An arginine on one of the target's strands, with an isoleucine two places along, marked the site where heavy- and light-chain loops met. The target was a flavin reductase like domain-containing protein from Actinomycetes, and the binder was an antibody Fv. All complexes were predicted, and every effect on binding was computed from them rather than measured.

Target sequence: MFTPMQQTPSPIDPLAFRDVISHLITGVSIISTERGGEKFGVTASSVTSLSLDPASILVCLNQRLTIADVISETGVFAVNILGKGHGALATQFSQSHEDKFRGTALTTGDLGNPLLTDALANLECRLIERKDFATHAIFIAQIESASHRDGSPLAYWRSTFGNFAGE

Starting binder: VH: EVQLLESGGGLVQPGGSLRLSCAASGFDFRYYAMGWVRQAPGKGLEWVSSISSRRNRTYYADSVKGRFTISRDNSKNTLYLQMNSLRAEDTAVYYCAKNLPMYTPGTIQYWGQGTLVTVSS VL: DIQMTQSPSSLSASVGDRVTITCRASQYVFSLLNWYQQKPGKAPKLLIYSIDKLQSGVPSRFSGSGSGTDFTLTISSLQPEDFATYYCQQGYSYKLTFGQGTKVEIK

Co-folded model of the target and the binder:
Amino acid sequence: MFTPMQQTPSPIDPLAFRDVISHLITGVSIISTERGGEKFGVTASSVTSLSLDPASILVCLNQRLTIADVISETGVFAVNILGKGHGALATQFSQSHEDKFRGTALTTGDLGNPLLTDALANLECRLIERKDFATHAIFIAQIESASHRDGSPLAYWRSTFGNFAGE
Amino acid sequence: EVQLLESGGGLVQPGGSLRLSCAASGFDFRYYAMGWVRQAPGKGLEWVSSISSRRNRTYYADSVKGRFTISRDNSKNTLYLQMNSLRAEDTAVYYCAKNLPMYTPGTIQYWGQGTLVTVSS
Amino acid sequence: DIQMTQSPSSLSASVGDRVTITCRASQYVFSLLNWYQQKPGKAPKLLIYSIDKLQSGVPSRFSGSGSGTDFTLTISSLQPEDFATYYCQQGYSYKLTFGQGTKVEIK
């Protein structure tokens, strides 16, 4: 028997971890940017508020997604926080489809990002730092502008879209 | 190959005006933030102004605000700096600057050769 | 405005020496810290952006480090062509500011 010179066993099965972490409820957002007039968008549940001063957030995206490299090049992106009833929109942007923006009402933000006009909230972000870790990139960004409308959020829990009901 | 070629420098009296131009090539000028940086003789670098690719955001150093106007003509791949009410302390080499991130100023990826502006009586 | 202070203002070193230049920001600039090289009579050129990322074509003997308000440019083995003035610059504020420069002279 040959002993490997290095072996780093995983301390937890990845599928078991995915099942457990899916119990952490999240909101759902569409991350959007453009490069030379071409629009890019992806569904993300990995958006976190960091600080109020400076107003900042982070977003985690898989490094393999084209939009990850596009954001690094453009230096800007938008976070379009989804509302109640937007489950189909979230699915549309989560899939590998050439025409992700079909049927989507858009406006252009001050930084040039495509903004989903029907979103519960829109944030335009200036990229401050990208840090790669394992399979993902962490994008730390400062908020340049923000708006919201009345409505209830789209929730994501145990791989299922749901609604928020206050106590 | 990225090239940035400044022109329009020269000798001018205090209170006068000059318009600097920067002809850009080797990249898609339309999609990059651009700027101007100056260097007085024997001195360090001083940022002067920046303009976004969409022309909707302009930024100025306090020392030039109200006197200088940055603009761009994307159809001609040309950046401009209109300098009015010139002062002796505006004497410098002026460099055209291409931004590294496409849409926000912050990092200067490429510099032009510079054009000399001399303000004296 | 964010003030950038470099140290030293000048230095002399021999070919092959390790050279270190420091830069301090008057407030936090996150990762938006860049380094430029300027040779006499020439335009500046970008060496390092985002603290530690080398611009294309820059030799690996150049490196950057730091965080918060304190940053360092290192030349691991000084070469004759590295005779130049070096500037740090913050890009966090849209009002960009440079350090005063560090002149590196070859003995």

Residues are numbered sequentially along each chain, not by an antibody scheme. Binder residues carry HC (heavy chain) or LC (light chain), and unprefixed residues belong to the target. The starting design served as the first running best.

The first step put isoleucine in place of HC Leu100, a CDR-H3 residue that grazed Glu73. With this edit engineered in, the target was predicted to find the binder a far looser partner. The isoleucine made no steady contact, and CDR-H2 lost bonds to Gly109, Asp110 and Glu144. Branching nearer the backbone may have disturbed the loops' arrangement.

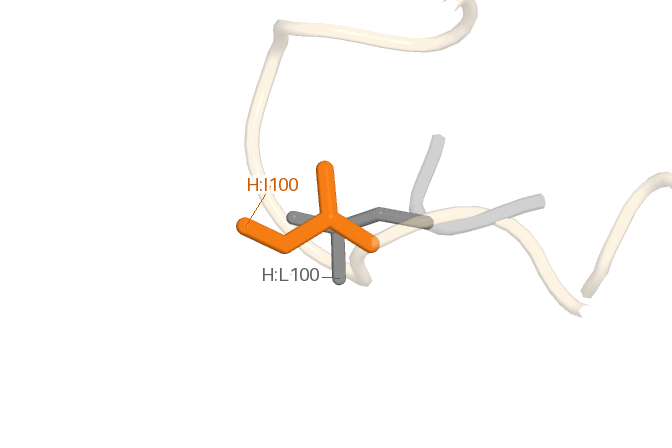
Isoleucine in place of HC Leu100, with no target residue near enough to draw; close-ups show old side chains in gray, new ones in orange and target residues in blue. Each close-up shows one of several predicted models, with close polar atoms joined by dashes; the text follows the consensus of the predictions, so the two can differ.

The next step combined leucine in place of HC Tyr31, which lay against Gly36, with glycine in place of HC Arg54, which hydrogen-bonded to the Gly109 and Asp110 backbone and touched Gly112. The modelled interaction lost much strength against the running best. No reliable pose emerged. Glycine cannot reproduce arginine's reach, but either edit could have been responsible.

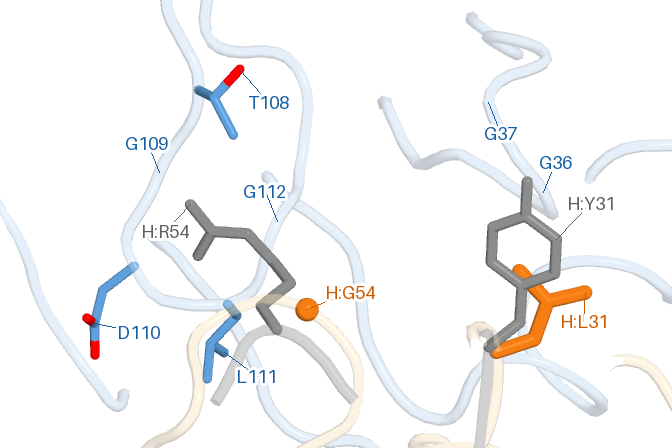
Leucine in place of HC Tyr31 and glycine in place of HC Arg54, superimposed near Gly36, Gly109, Asp110 and Gly112.

Leucine was then tried in place of LC Tyr92, a CDR-L3 residue that rested on Ile128 and Gln142, hydrogen-bonded to Gln142 and bound Arg126 through its backbone. This edit was expected to weaken the complex greatly. Only its backbone bond survived, and CDR-H2 also lost bonds. Leucine probably lacked the length and polar tip to span this surface.

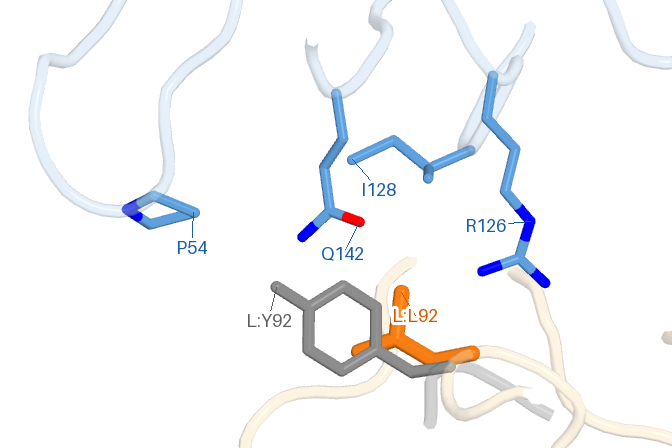
Leucine in place of LC Tyr92, with Pro54, Arg126, Ile128 and Gln142.

Isoleucine in place of HC Pro101 altered a CDR-H3 residue that lightly touched Glu73, Thr74 and Gly75. Here the edit raised predicted binding, and the variant became the running best. The isoleucine touched these residues and Ser72 only lightly. Elsewhere, HC Arg54 gained a salt bridge with Glu34 and HC Tyr103 a bond to its backbone, while CDR-H2 lost bonds around Gly109 and Asp110 and gained another. Removing proline's constraint perhaps let the loops settle better.

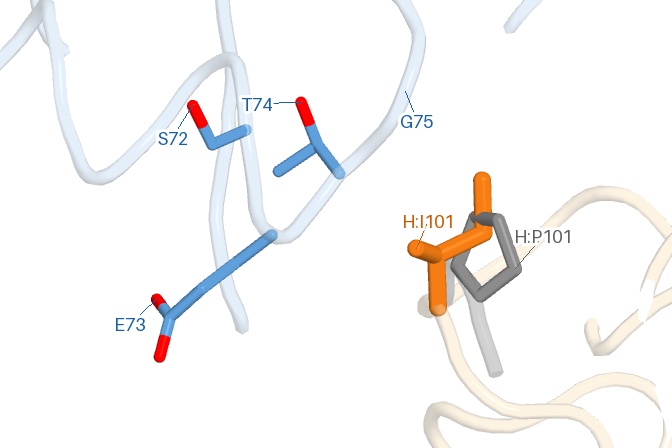
Isoleucine in place of HC Pro101, with Ser72, Glu73, Thr74 and Gly75.

Alanine in place of LC Gly91, whose backbone bonded to Arg126, came with leucine in place of LC Tyr94, which lay on Arg126 and hydrogen-bonded to it and Glu144. Against the running best, the variant roughly tied on predicted affinity and was not kept. The alanine merely brushed Arg126 and the leucine had no steady contact, suggesting that the original bonds were dispensable.

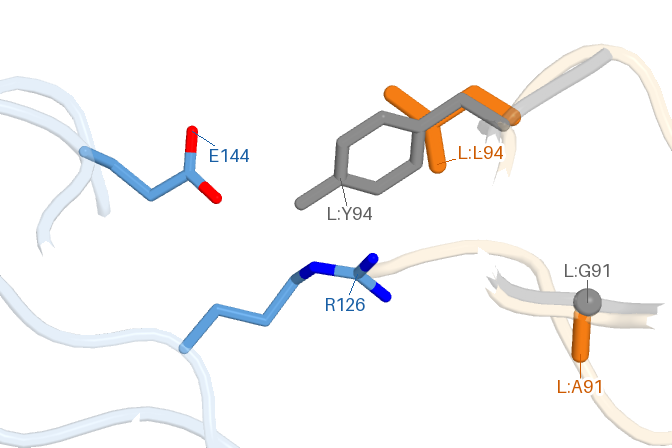
Alanine in place of LC Gly91 and leucine in place of LC Tyr94, with Arg126 and Glu144.

Tyrosine in place of LC Ser31, which bonded to the Ile128 backbone and touched Glu129, was paired with histidine in place of LC Tyr92, the ring over Ile128 and Gln142. The computed effect on binding was strongly negative. The variant could not be placed with confidence. Crowding at the serine's position and shorter reach at the tyrosine's were both plausible causes.

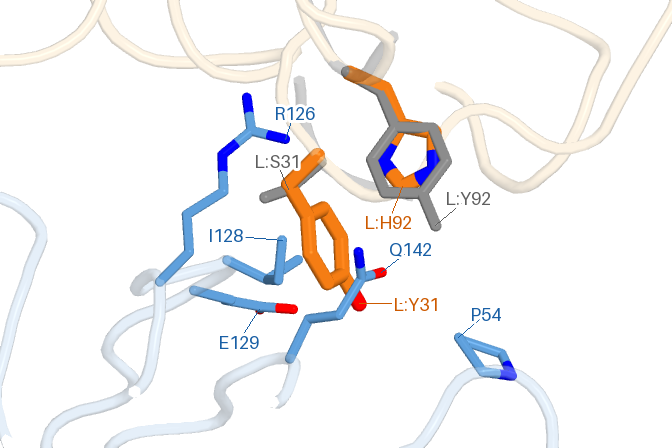
Tyrosine in place of LC Ser31 and histidine in place of LC Tyr92, superimposed near Arg126, Ile128, Glu129 and Gln142.

The following step put leucine in place of HC Ala33, which had no steady target contact, and lysine in place of HC Ile101, which skimmed Ser72 through Gly75. The target was predicted to find this variant a tighter partner, and both edits entered the running best. The leucine stayed off the target, whereas the lysine lay against Gly75 and hydrogen-bonded to the Ser72 backbone. HC Tyr103 regained contacts with Thr74 and Val76, and HC Pro105 with Arg126, although bonds to the Glu34 and Asp110 backbone lapsed. An amine suits the exposed carbonyls at a helix end, but neither edit was tested alone.

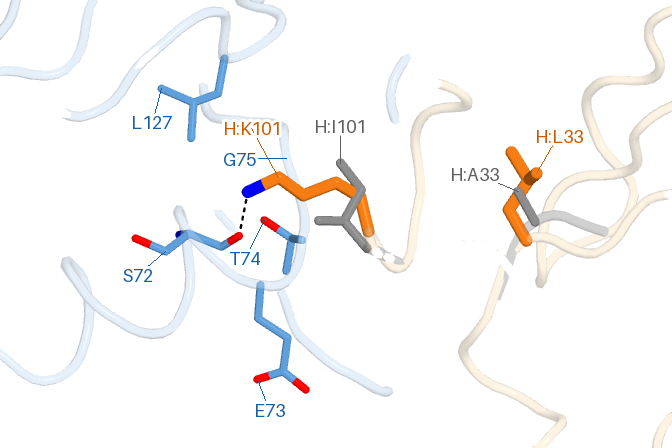
Leucine in place of HC Ala33 and lysine in place of HC Ile101, with Ser72 through Gly75 and Leu127.

Glutamine in place of HC Lys101, the partner of Ser72 and Gly75, accompanied phenylalanine in place of HC Tyr103, which bonded to Glu34, Gly36 and Thr74 and rested on Glu34, Thr74 and Val76. The predicted interaction lost considerable strength. The glutamine only grazed Glu73 and Thr74, while the phenylalanine packed against Thr74 and Val76 without hydrogen bonds. HC Met102 also lost its backbone bond to Glu73, so CDR-H3 as a whole may have loosened.

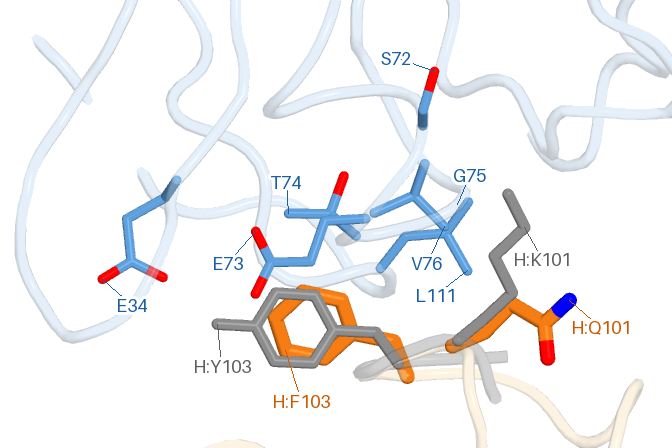
Glutamine in place of HC Lys101 and phenylalanine in place of HC Tyr103, with Glu34, Ser72, Thr74 and Val76.

Glutamine was next placed where LC Gly91 had bound Arg126 through its backbone. The edit was expected to weaken the complex severely. No dependable pose was found. Since alanine had been tolerated, the position probably had room only for a small side chain.

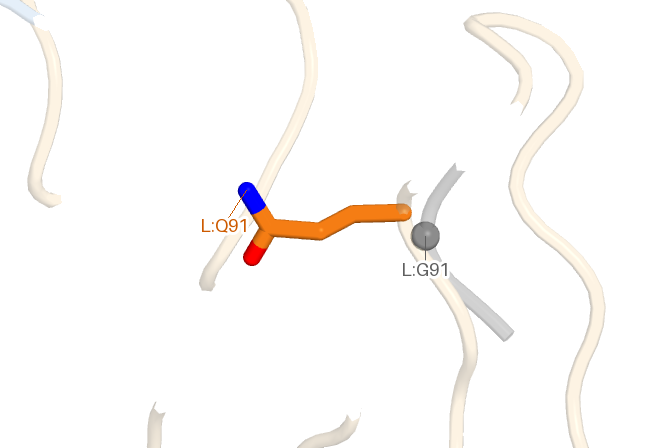
Glutamine in place of LC Gly91, with no target residue near enough to draw.

Asparagine in place of LC Phe30 removed a CDR-L1 ring that rested on Pro54 and Ile128. Here modelled binding fell sharply, and the binder's placement became uncertain. A small polar amide was presumably a poor cover for this nonpolar patch.

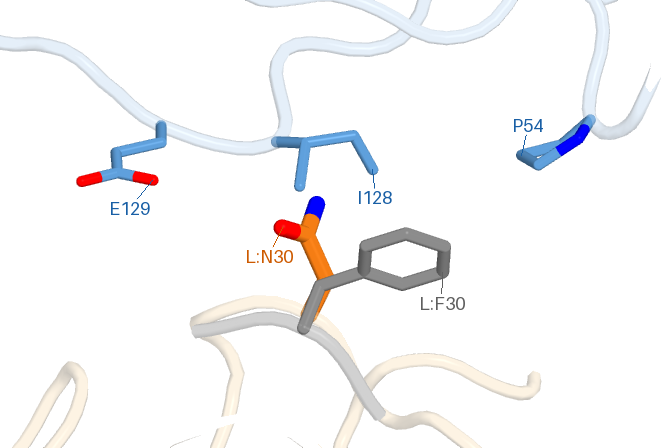
Asparagine in place of LC Phe30, superimposed near Pro54, Ile128 and Glu129.

Aspartate in place of HC Thr104 changed a residue in light contact with Thr74, Gly75, Val76 and Arg126. Against the running best, the variant lost on predicted affinity. The aspartate formed a salt bridge with Arg126, but HC Pro105 lost its backbone bond to that arginine and HC Lys101 its bond to Ser72. The charge pair apparently cost more than it supplied.

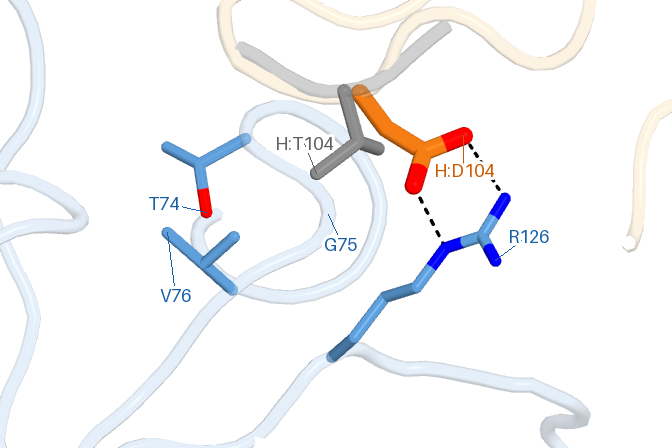
Aspartate in place of HC Thr104, with Thr74, Gly75, Val76 and Arg126.

Lysine in place of HC Tyr31, the neighbour of Gly36, was combined with phenylalanine in place of LC Tyr92, which engaged Arg126, Ile128 and Gln142. The effect on predicted binding was heavily negative. The lysine scarcely reached Gly36, and the phenylalanine kept the tyrosine's contacts except the hydrogen bond to Gln142. HC Arg54 gained a bond to Gly112. The missing hydroxyl, the lost heavy-chain ring or both may have mattered.

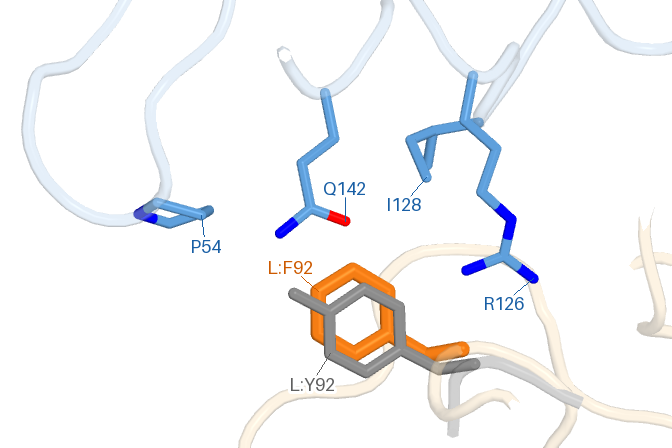
Phenylalanine in place of LC Tyr92, with Pro54, Arg126, Ile128 and Gln142.

Glycine in place of HC Tyr103 removed the side chain that engaged Glu34, Gly36, Thr74 and Val76. The target was predicted to find this an essentially unchanged partner, and the running best stood. The backbone bond with Thr74 persisted, while HC Asn56 and HC Arg57 gained bonds to Asp110, the arginine also meeting Leu111. These contacts may have compensated for the ring.

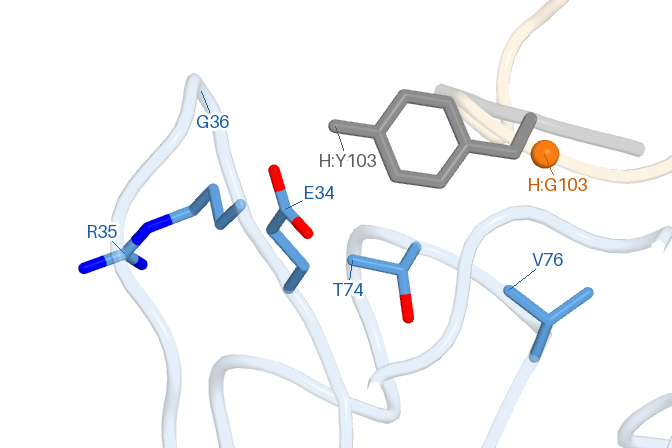
Glycine in place of HC Tyr103, with Glu34, Arg35, Gly36, Thr74 and Val76.

Leucine in place of HC Tyr32 altered a CDR-H1 residue that hydrogen-bonded to Glu73. The modelled interaction kept about the strength of the running best, and the edit was not retained. The leucine had no lasting contact, and HC Arg54 gained a bond to the Gly112 backbone. The Glu73 bond thus seemed minor or replaceable.

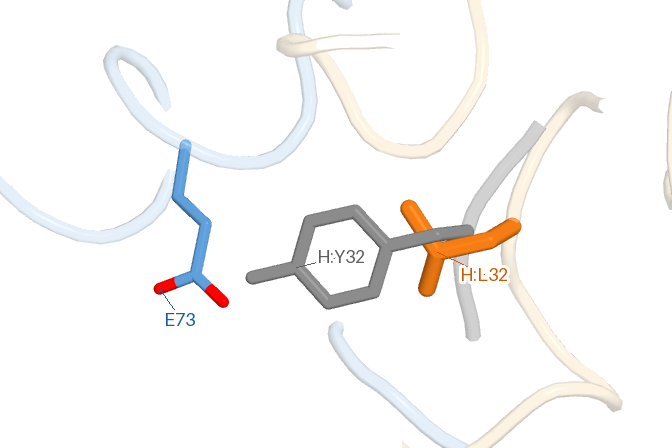
Leucine in place of HC Tyr32, with Glu73.

Leucine in place of HC Tyr31, beside Gould-be}

Correction of that line aside, the step paired leucine in place of HC Tyr31, which touched Gly36, with glutamine in place of LC Leu32, which packed against Ile128. The pair was expected to weaken the complex markedly. The binder shifted, with the leucine grazing Gly36 and the glutamine bonding to the Ile128 backbone. Lost nonpolar packing at either site was a possible cause.

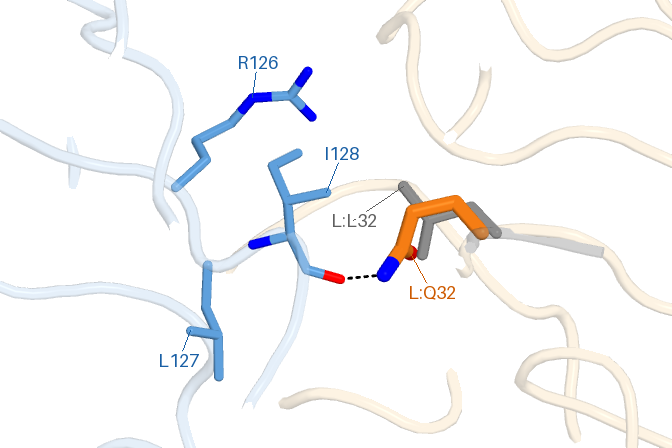
Glutamine in place of LC Leu32, with Arg126, Leu127 and Ile128.

Serine in place of HC Arg57, then only brushing Asp110 and Leu111, came with arginine in place of LC Phe30, the cover of Pro54 and Ile128. Here predicted binding dropped steeply, and no trustworthy pose resulted. This agreed with a need for nonpolar cover on that patch, though the serine may have contributed.

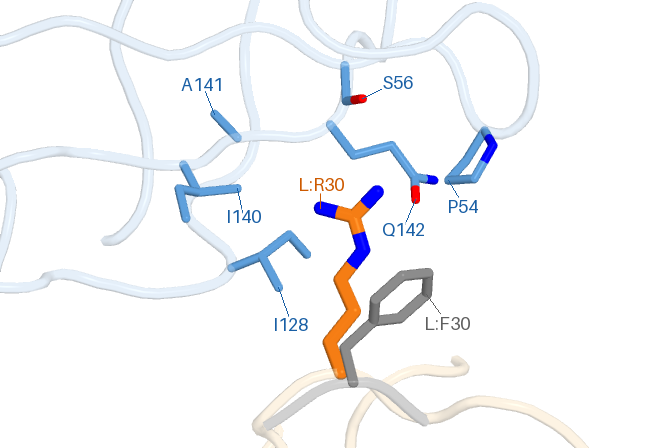
Arginine in place of LC Phe30, superimposed near Pro54, Ile128 and Gln142.

Threonine was tried in place of HC Tyr103, the partner of Glu34, Gly36, Thr74 and Val76. Against the running best, the variant lost heavily on predicted affinity. The pose moved, the threonine made no steady contact, HC Met102 stopped packing against Glu73 and LC Phe30 left Pro54. Because glycine had been tolerated, ring loss alone was no explanation. The backbone bond with Thr74, kept with glycine but absent in the threonine and phenylalanine variants, may have been what counted.

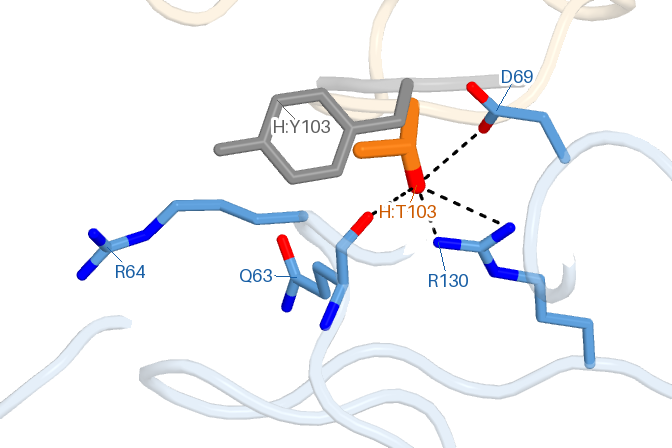
Threonine in place of HC Tyr103, superimposed near Gln63, Arg64, Asp69 and Arg130.

The best design overall carried leucine in place of HC Ala33 and lysine in place of HC Pro101. It was predicted to bind better than the start, with a confidently modelled interface.

Final binder: VH: EVQLLESGGGLVQPGGSLRLSCAASGFDFRYYLMGWVRQAPGKGLEWVSSISSRRNRTYYADSVKGRFTISRDNSKNTLYLQMNSLRAEDTAVYYCAKNLKMYTPGTIQYWGQGTLVTVSS VL: DIQMTQSPSSLSASVGDRVTITCRASQYVFSLLNWYQQKPGKAPKLLIYSIDKLQSGVPSRFSGSGSGTDFTLTISSLQPEDFATYYCQQGYSYKLTFGQGTKVEIK

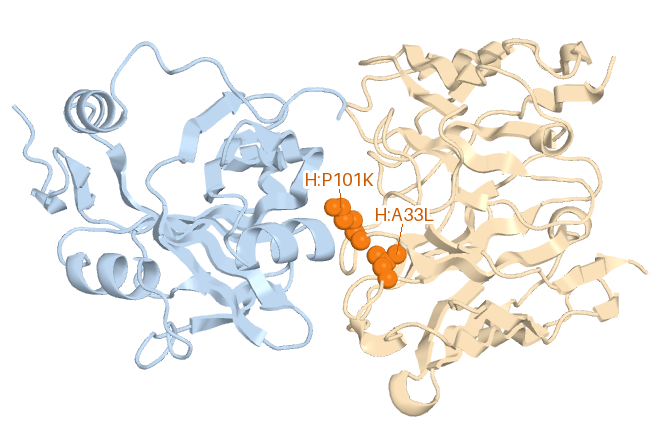
The final complex, with the target in pale blue, the binder in pale orange and side chains that differ from the start as orange spheres.

On the light chain, the predictions favored nonpolar cover for Pro54 and Ile128, supplied by LC Phe30 and probably helped by LC Leu32. They also favored tyrosine at LC 92 to reach Gln142, and a small residue at LC 91 beside Arg126. On the heavy chain, they favored a CDR-H3 that paired its backbone with Glu73 and Thr74, with leucine at HC 100, tyrosine or glycine at HC 103, and lysine at HC 101 alongside HC Leu33. HC Tyr31 appeared worth keeping, though it was never changed alone, whereas HC Tyr32 and LC Tyr94 seemed more permissive. The predictions disfavored polar residues at LC 30, bulk at LC 91, isoleucine at HC 100, threonine at HC 103, and an aspartate at HC 104 that gained a salt bridge while existing hydrogen bonds were lost.